The target is a bacterial UPF0033 domain-containing protein.

Target sequence: MIKIDCLGYSCPIPVIKLKQKHSLIMEGEEILLVTDHNLAVENIEYYCNLNKFKCSSEEVIDGVWEITISK

Starting antibody Fv, with each chain numbered sequentially: VH: EVQLVQSGAEVKKPGSSVKVSCKASGGSLSLKASSWVRQAPGQGLEWMGAIILALGIINYAQKFQGRVTITADESTSTAYMELSSLRSEDTAVYYCARTPFKEDSTAYWGQGTLVTVSS VL: NFMLTQPHSVSESPGKTVTISCTRSSGDIRDHYVQWYQQRPGSAPTTVIYEDSKRPSGVPDRFSGSIDSSSNSASLTISGLKTEDEADYYCQSSDYFTPLGIFGGGTKLTVL

Here is the predicted structure of the unmutated complex.
């Protein structure tokens, strides 16, 4: 599992960092992305939908989301 | 109900440029995520390019690279496609489309804009 | 880059069933959603199938979409054909770089 720490980053930076791992996701790697921007969660869900990636998010503390991404 | 309304038909001379607008109305649909597709008379649909700013995507079909510019204005819910160095082969109906996302999984299409290029 | 190949035309009688194929040249057809668009003469395309097999509100259930992984293809099936179904039909899919991008060449459906 690869962790991407996006705390403090606004859109589109969280998605850009996730896109850099695209080939690894296609190879079967799991990604854990952490963000404090709700809009980043929506954009990551869109990216996952476009690529048929499994995408689950959880607000783990107030204002912080963990997003798990896999093929 | 969301509608995509495009600018009116245009007649252009070869070598000139055209800029087609596409405005979302009847809702809060953002056109920061849009595609442009054209259809020459009697031909199929041809993708020109897309902009999805949320994903860092601004891509043009290789055929149009260097001639097409796609932009979006968030404040007016309007997208634009500009095609330069027009040729007679560019005569077509130009469509804008809102790219699918989640509850908007269907594409929304504009009514089309006829651009005629004649000498 | 990839191509989507459709038959140029199909025809069938009212009340019958027609299937329009859409074959992907490279990459796995299952990796991205397939959409189907209907276009009547002089009109903009409208969506009849999205996300491989889902129908937008207002599209009758006689329109169905399916995926065949063994032939790397998608299919649009229209049962109970009506004369108003006469139109051009386009499949569309994407990859990471071409959202709402690649279209099939289109299939002219004639209802005889």
């Amino acid at each position: 599992m690869i962790k991407i720490d996006c705390l403090g980053y606004s859109c589109p930076i969280p998605v850009i960092k996730l896109k850099q791992k695209h080939s690894l996701i296609m190879e079967g790697e799991e990604i854990l992305l952490v963000t404090d921007h709700n809009l980043a969660v929506e954009n990551i869900e869109y990216y996952c939908n476009l690529n048929k990636f499994k995408c689950s998010s959880e607000e783990v503390i107030d204002g912080v989301w963990e997003i798990t991404i896999s093929k | 109900e969301v509608q995509l309304v495009q600018s009116g038909a245009e007649v252009k001379k070869p070598g000139s440029s055209v800029k087609v607008s596409c405005k979302a109305s009847g809702g809060s649909l953002s056109l920061k995520a849009s595609s442009w597709v054209r259809q020459a008379p009697g031909q199929g649909l041809e993708w020109m390019g897309a902009i999805i700013l949320a994903l860092g995507i601004i891509n043009y079909a290789q055929k149009f690279q260097g001639r097409v510019t796609i932009t979006a204005d968030e404040s007016t819910s309007t997208a634009y496609m500009e095609l330069s160095s027009l040729r007679s082969e560019d005569t077509a109906v130009y469509y804008c489309a809102r790219t699918p996302f989640k509850e908007d999984s269907t594409a929304y299409w504009g009514q089309g804009t006829l651009v005629t290029v004649s000498s | 880059n990839f191509m989507l190949t459709q038959p140029h035309s199909v025809s069938e009688s009212p009340g019958k069933t027609v299937t329009i194929s859409c074959t992907r040249s490279s990459g796995d057809i299952r990796d991205h959603y397939v959409q189907w668009y209907q276009q009547r003469p002089g009109s903009a395309p409208t969506t009849v199938i999205y996300e491989d097999s889902k129908r937008p509100s207002g599209v009758p259930d006689r329109f169905s979409g399916s995926i065949d992984s063994s032939s790397n293809s998608a299919s649009l099936t229209i049962s109970g054909l009506k004369t108003e179904d006469e139109a051009d039909y386009y499949c569309q899919s994407s990859d990471y770089f071409t959202p709402l991008g690649i279209f099939g060449g289109g299939t002219k459906l004639t209802v005889l």

Every structure here, and every judgment that a change strengthens, weakens or maintains binding, is computed rather than measured.

## Variant 1: heavy L55R

Heavy L55R, in CDR-H2, is predicted to impair binding relative to the starting design, which remains the template. Heavy Leu55 nestles among target Val15, Asn43, Tyr46 and Tyr47, and its backbone hydrogen bonds to target Lys19. With arginine, the antibody cannot be placed reliably. A long, charged side chain probably suits this largely nonpolar patch poorly.

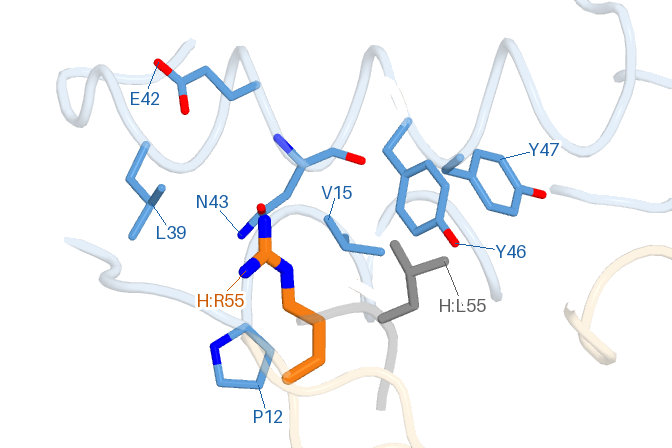
Heavy L55R laid onto the template's pose near target Val15, Asn43, Tyr46 and Tyr47, with the old side chain gray, the new one orange and target residues blue. Throughout, dashed lines are the polar contacts of just the one model drawn; the text follows the consensus of the predictions, so the two can differ.

## Variant 2: heavy F101Y

Heavy F101Y, in CDR-H3, is predicted to improve binding, and this variant becomes the template. Both rings lie against target Tyr46, and the added hydroxyl shows no hydrogen bond in this structure. Elsewhere, target Lys19 gains a hydrogen bond with the backbone of heavy Gly56 and loses contact with light Tyr96. The benefit may therefore be indirect, arising from a small adjustment across the interface.

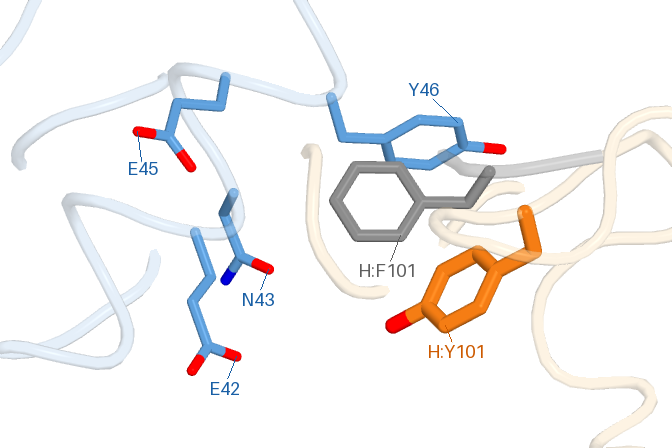
Heavy F101Y with target Glu42, Asn43, Glu45 and Tyr46.

## Variant 3: light Y33E

With light Y33E, in CDR-L1, the antibody is far less likely to bind, by the model. The template's light Tyr33 rests against Lys52, in a target loop, whereas the variant has no dependable binding position. Glutamate might seem a natural partner for lysine, but its charge apparently cannot replace the broad surface of a ring. Tyrosine stays.

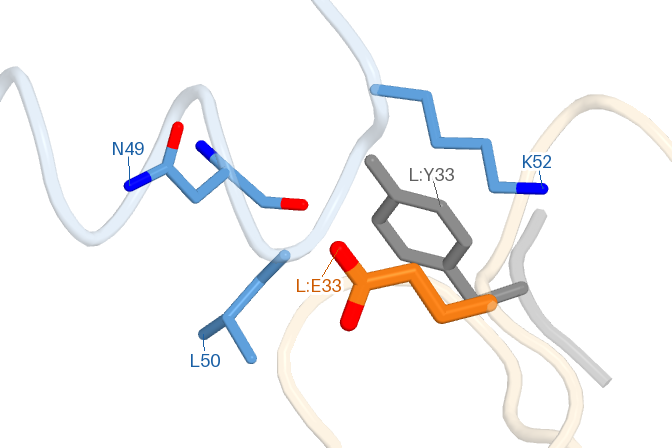
Light Y33E with target Asn49, Leu50 and Lys52.

## Variant 4: heavy I57V

The CDR-H2 substitution heavy I57V is predicted to impair binding and is dropped. Isoleucine and valine both only graze target Lys19, but neighboring heavy Gly56 loses its backbone hydrogen bond to that lysine. The extra carbon of isoleucine may help position the loop, which would let a side chain matter despite having little direct contact.

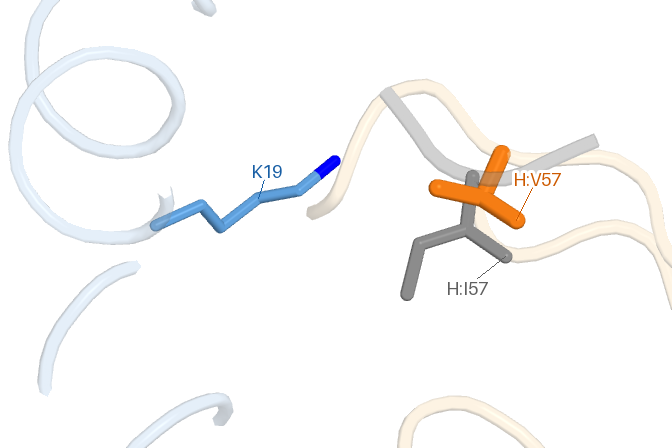
Heavy I57V beside target Lys19.

## Variant 5: light Y33R

By the model, light Y33R makes binding much less likely, so the template is unchanged. Where tyrosine leans on target Lys52, arginine would bring like charges together, and no trustworthy bound arrangement emerges. Repulsion may contribute, but since glutamate also fares badly here, loss of the aromatic ring is the simpler explanation.

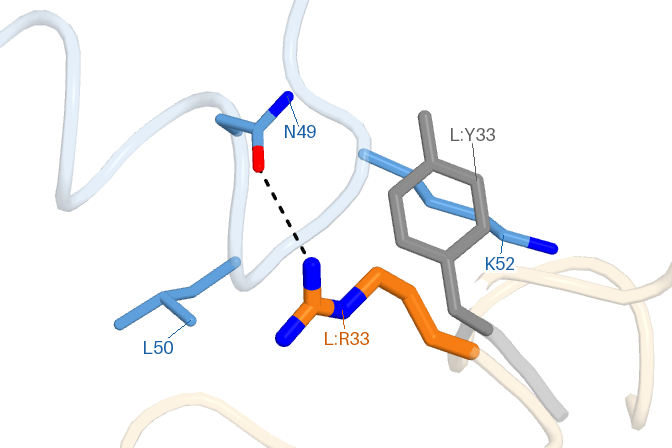
Light Y33R with target Asn49, Leu50 and Lys52.

## Variant 6: heavy K102S

Heavy K102S, in CDR-H3, is predicted to impair binding severely and is set aside. Heavy Lys102 forms a salt bridge with target Glu42 in the template, and with target Glu45 in the starting design. Serine is short and uncharged, and the variant's placement on the target is uncertain. This acidic stretch of helix seems to call for a positive charge with some reach.

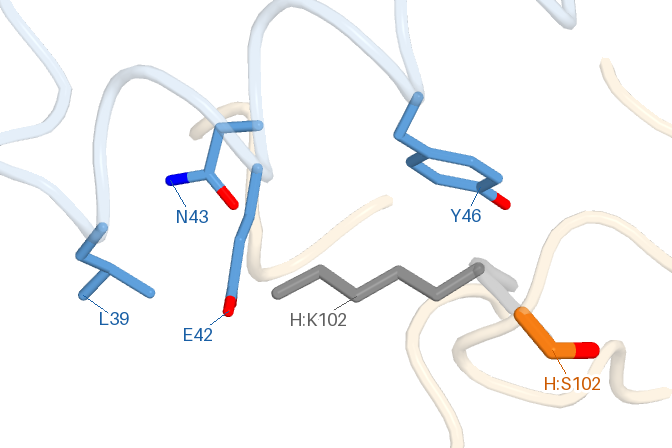
Heavy K102S with target Leu39, Glu42, Asn43 and Tyr46.

## Variant 7: light R30G

Light R30G, in CDR-L1, makes the antibody more likely to bind, by the model, and is carried forward. The position hydrogen bonds to target Lys52 through its backbone, so glycine keeps the bond that arginine makes. The unchanged contacts do not explain the gain. Removing a positive charge near the lysine could help, as could greater backbone freedom.

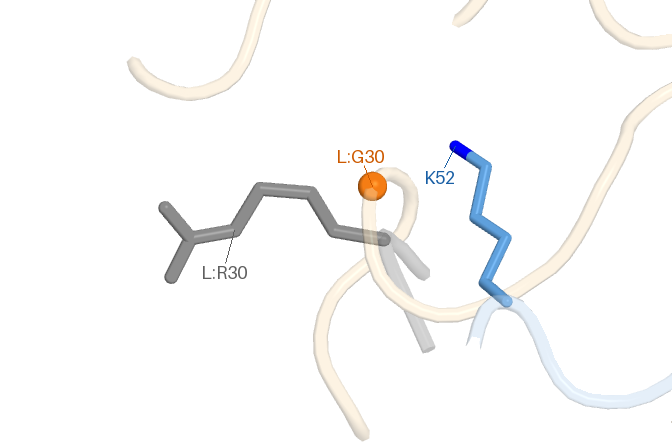
Light R30G beside target Lys52.

## Variant 8: light G30E

Predicted binding is about the same with light G30E, and the template keeps glycine. The backbone hydrogen bond to target Lys52 persists, and glutamate adds no salt bridge. Because two such different residues perform alike, the preceding gain more plausibly comes from removing arginine than from any special flexibility of glycine.

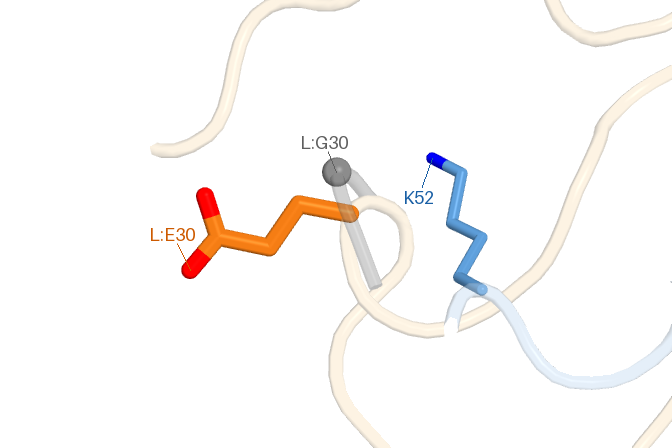
Light G30E beside target Lys52.

## Variant 9: heavy I52E

Heavy I52E, in CDR-H2, is predicted to impair binding and is not kept. Glutamate still touches target Tyr46, as isoleucine does, but nearby heavy Leu55 loses contact with target Asn43. A carboxylate is costly to shield from water, so it is probably a poorer neighbor for the aromatic ring even though the contact survives.

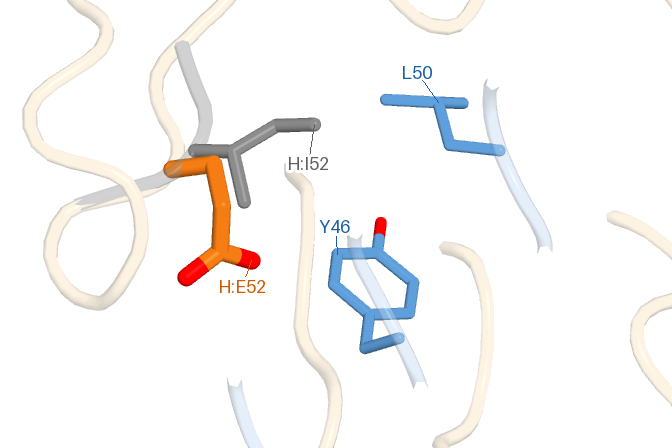
Heavy I52E with target Tyr46 and Leu50.

## Variant 10: heavy A54T

A variant carrying heavy A54T, also in CDR-H2, is far less likely to bind, by the model, and alanine is retained. Either residue merely brushes target Pro12 and Asn43, and light Phe97 even gains a contact with target Tyr47. These contacts leave the large penalty unexplained. One possibility is that the loop accommodates a branched side chain poorly here.

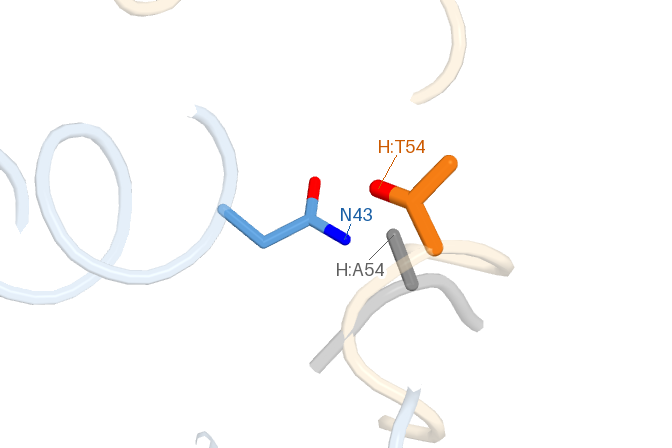
Heavy A54T beside target Asn43.

## Variant 11: light Y33G

Light Y33G is predicted to impair binding greatly, and the template stands. Light Tyr33 lies against target Asn49 and Lys52 in this template, while glycine scarcely reaches the lysine. Heavy Ile52 also loses its contact with target Tyr46. With an acidic, a basic and a minimal residue all faring badly, the position appears to depend on the surface that tyrosine provides.

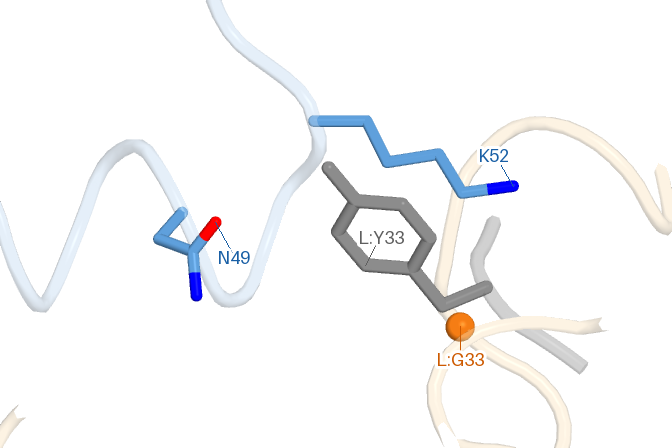
Light Y33G with target Asn49 and Lys52.

## Variant 12: heavy S105Q

Heavy S105Q, in CDR-H3, is predicted to improve binding and joins the template. Serine has no consistent contact with the target, whereas the longer glutamine reaches target Leu50. Along the same loop, heavy Tyr101 gains a hydrogen bond to target Asn43, and heavy Lys102 gains a salt bridge with target Glu45 and contact with Tyr46. The added reach may seat the whole loop better against the helix.

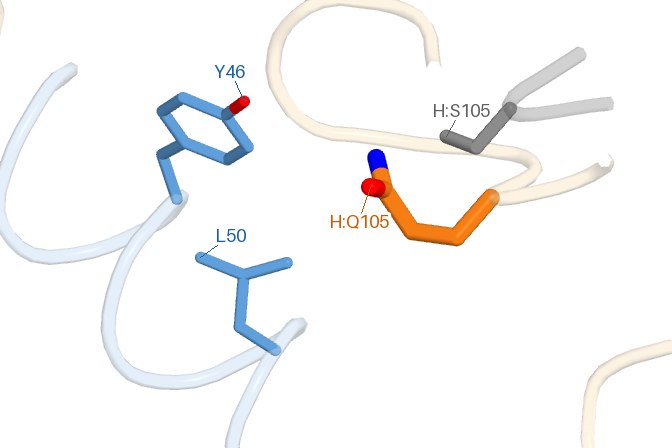
Heavy S105Q with target Tyr46 and Leu50.

## Variant 13: heavy Y101K

Binding is much less likely with heavy Y101K, by the model, so tyrosine remains. Lysine still meets target Tyr46 but lacks tyrosine's hydrogen bond to target Asn43, and a backbone hydrogen bond from heavy Lys102 to target Asn49 disappears too. Taken with the earlier comparison to phenylalanine, this suggests that a rigid ring supports the loop and that its hydroxyl adds a further benefit.

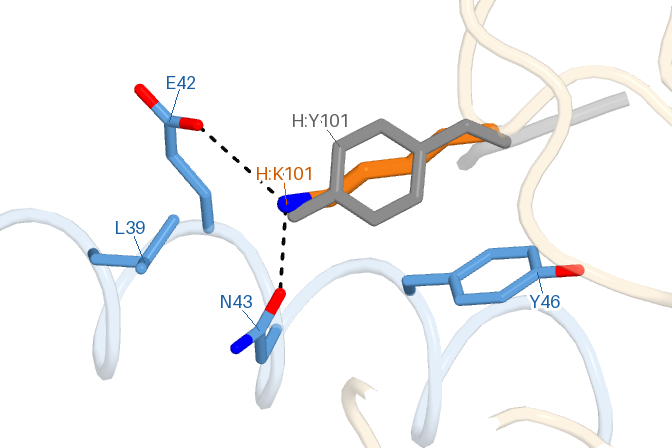
Heavy Y101K with target Leu39, Glu42, Asn43 and Tyr46.

## Variant 14: heavy L55V

Heavy L55V is predicted to impair binding sharply and is discarded. Valine keeps leucine's contacts with target Val15 and Asn43 and picks up Pro12, but no longer reaches Tyr46 or Tyr47. The antibody shifts, bringing light His32 into a hydrogen bond and close contact with target Asn51, and light Tyr96 against target Lys19. Meanwhile, heavy Gly56 loses its bond to Lys19, and heavy Lys102 parts from target Glu45 and Tyr46. Nonpolar character alone seems insufficient, as this patch probably needs leucine's length and shape as well.

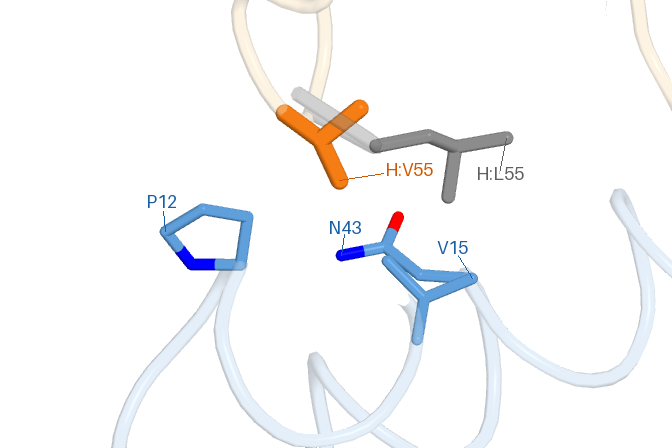
Heavy L55V with target Pro12, Val15 and Asn43, the old binder laid onto the new pose.

## Variant 15: heavy I52R

By the model, heavy I52R leaves the antibody far less likely to bind, and isoleucine stays. Arginine maintains the contact with target Tyr46, but the antibody moves. Heavy Lys32 separates from target Tyr46, heavy Leu55 from Tyr47, and heavy Gly56 from Lys19. Light His32 gains a hydrogen bond to the backbone of target Leu50 and contact with Asn51, apparently without making up the loss. Since both charges are unfavorable here, a compact nonpolar residue seems the better fit.

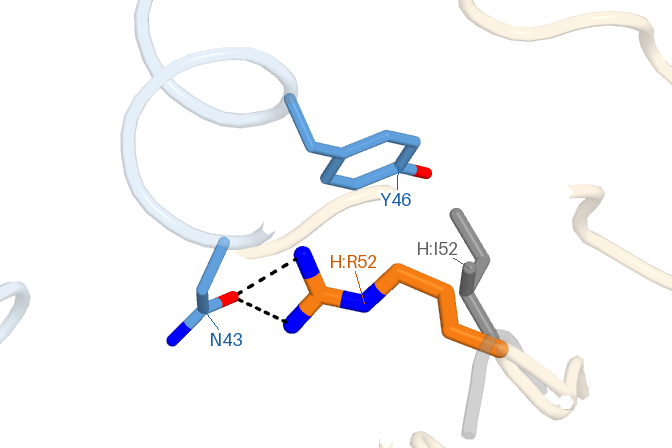
Heavy I52R with target Asn43 and Tyr46, the old binder laid onto the new pose.

## Variant 16: heavy A54T

Heavy A54T, now on the template containing heavy Gln105, is again predicted to impair binding strongly and is not adopted. Like alanine, threonine skims target Pro12 and Asn43, and it also just reaches Tyr46. Heavy Tyr101 trades its hydrogen bond to target Asn43 for one to the backbone of Glu42. Heavy Lys102 loses its contact with target Tyr46 and its backbone bond to Asn49. Extra bulk may disturb the adjacent CDR-H3 here, although the earlier threonine variant is penalized without these losses.

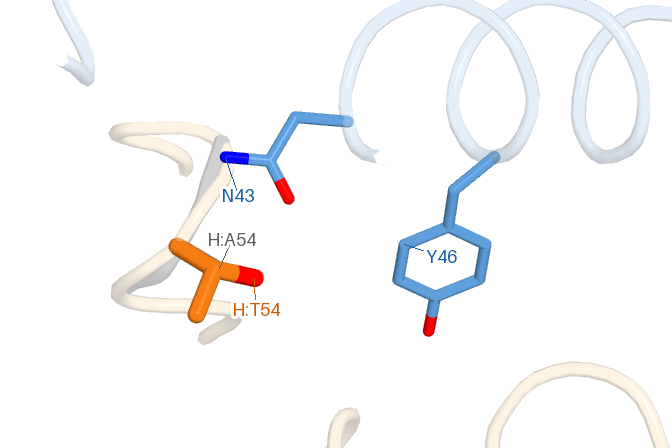
Heavy A54T with target Asn43 and Tyr46.

## The final design

The best design overall combines heavy F101Y, heavy S105Q and light R30G. By the model, it is far more likely to bind than the starting design, though confidence in its predicted interface is moderate.

Final sequence: VH: EVQLVQSGAEVKKPGSSVKVSCKASGGSLSLKASSWVRQAPGQGLEWMGAIILALGIINYAQKFQGRVTITADESTSTAYMELSSLRSEDTAVYYCARTPYKEDQTAYWGQGTLVTVSS VL: NFMLTQPHSVSESPGKTVTISCTRSSGDIGDHYVQWYQQRPGSAPTTVIYEDSKRPSGVPDRFSGSIDSSSNSASLTISGLKTEDEADYYCQSSDYFTPLGIFGGGTKLTVL

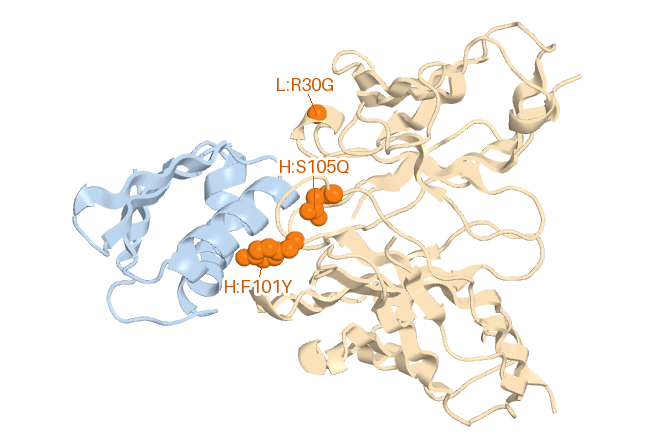
The whole final complex, with the target pale blue, the binder pale orange and the side chains that differ from the start as orange spheres.

## What this target wants from a binder

The predictions favor a heavy chain that surrounds target Tyr46, using Lys32, Ile52, Leu55, Tyr101 and Lys102. In CDR-H2, they prefer a compact nonpolar residue at heavy position 52, a small one at 54, and leucine at 55 to span target Val15, Asn43, Tyr46 and Tyr47. Heavy Ile57 may support the backbone bond from heavy Gly56 to target Lys19. In CDR-H3, they favor tyrosine at heavy position 101 for its ring and hydroxyl, lysine at 102 facing the target's glutamates, and glutamine at 105 to reach target Leu50.

On the light chain, the modelled interface centers on target Lys52, which meets the ring of light Tyr33, the charge of light Asp52 and the backbone of light position 30, where glycine and glutamate serve about equally. Light Asp31 also contacts target Met26 and Lys71, and light Tyr96 contacts target His22. No substitution tests these residues, light Asp52 or heavy Lys32, so their importance is uncertain.

The predictions argue against a charge at heavy position 52, threonine at 54, arginine or valine at 55, valine at 57, lysine at 101 and serine at 102. On the light chain, they disfavor arginine at position 30 and loss of the ring at 33. Even conservative substitutions deserve caution in CDR-H2, where every change tried is predicted to impair binding.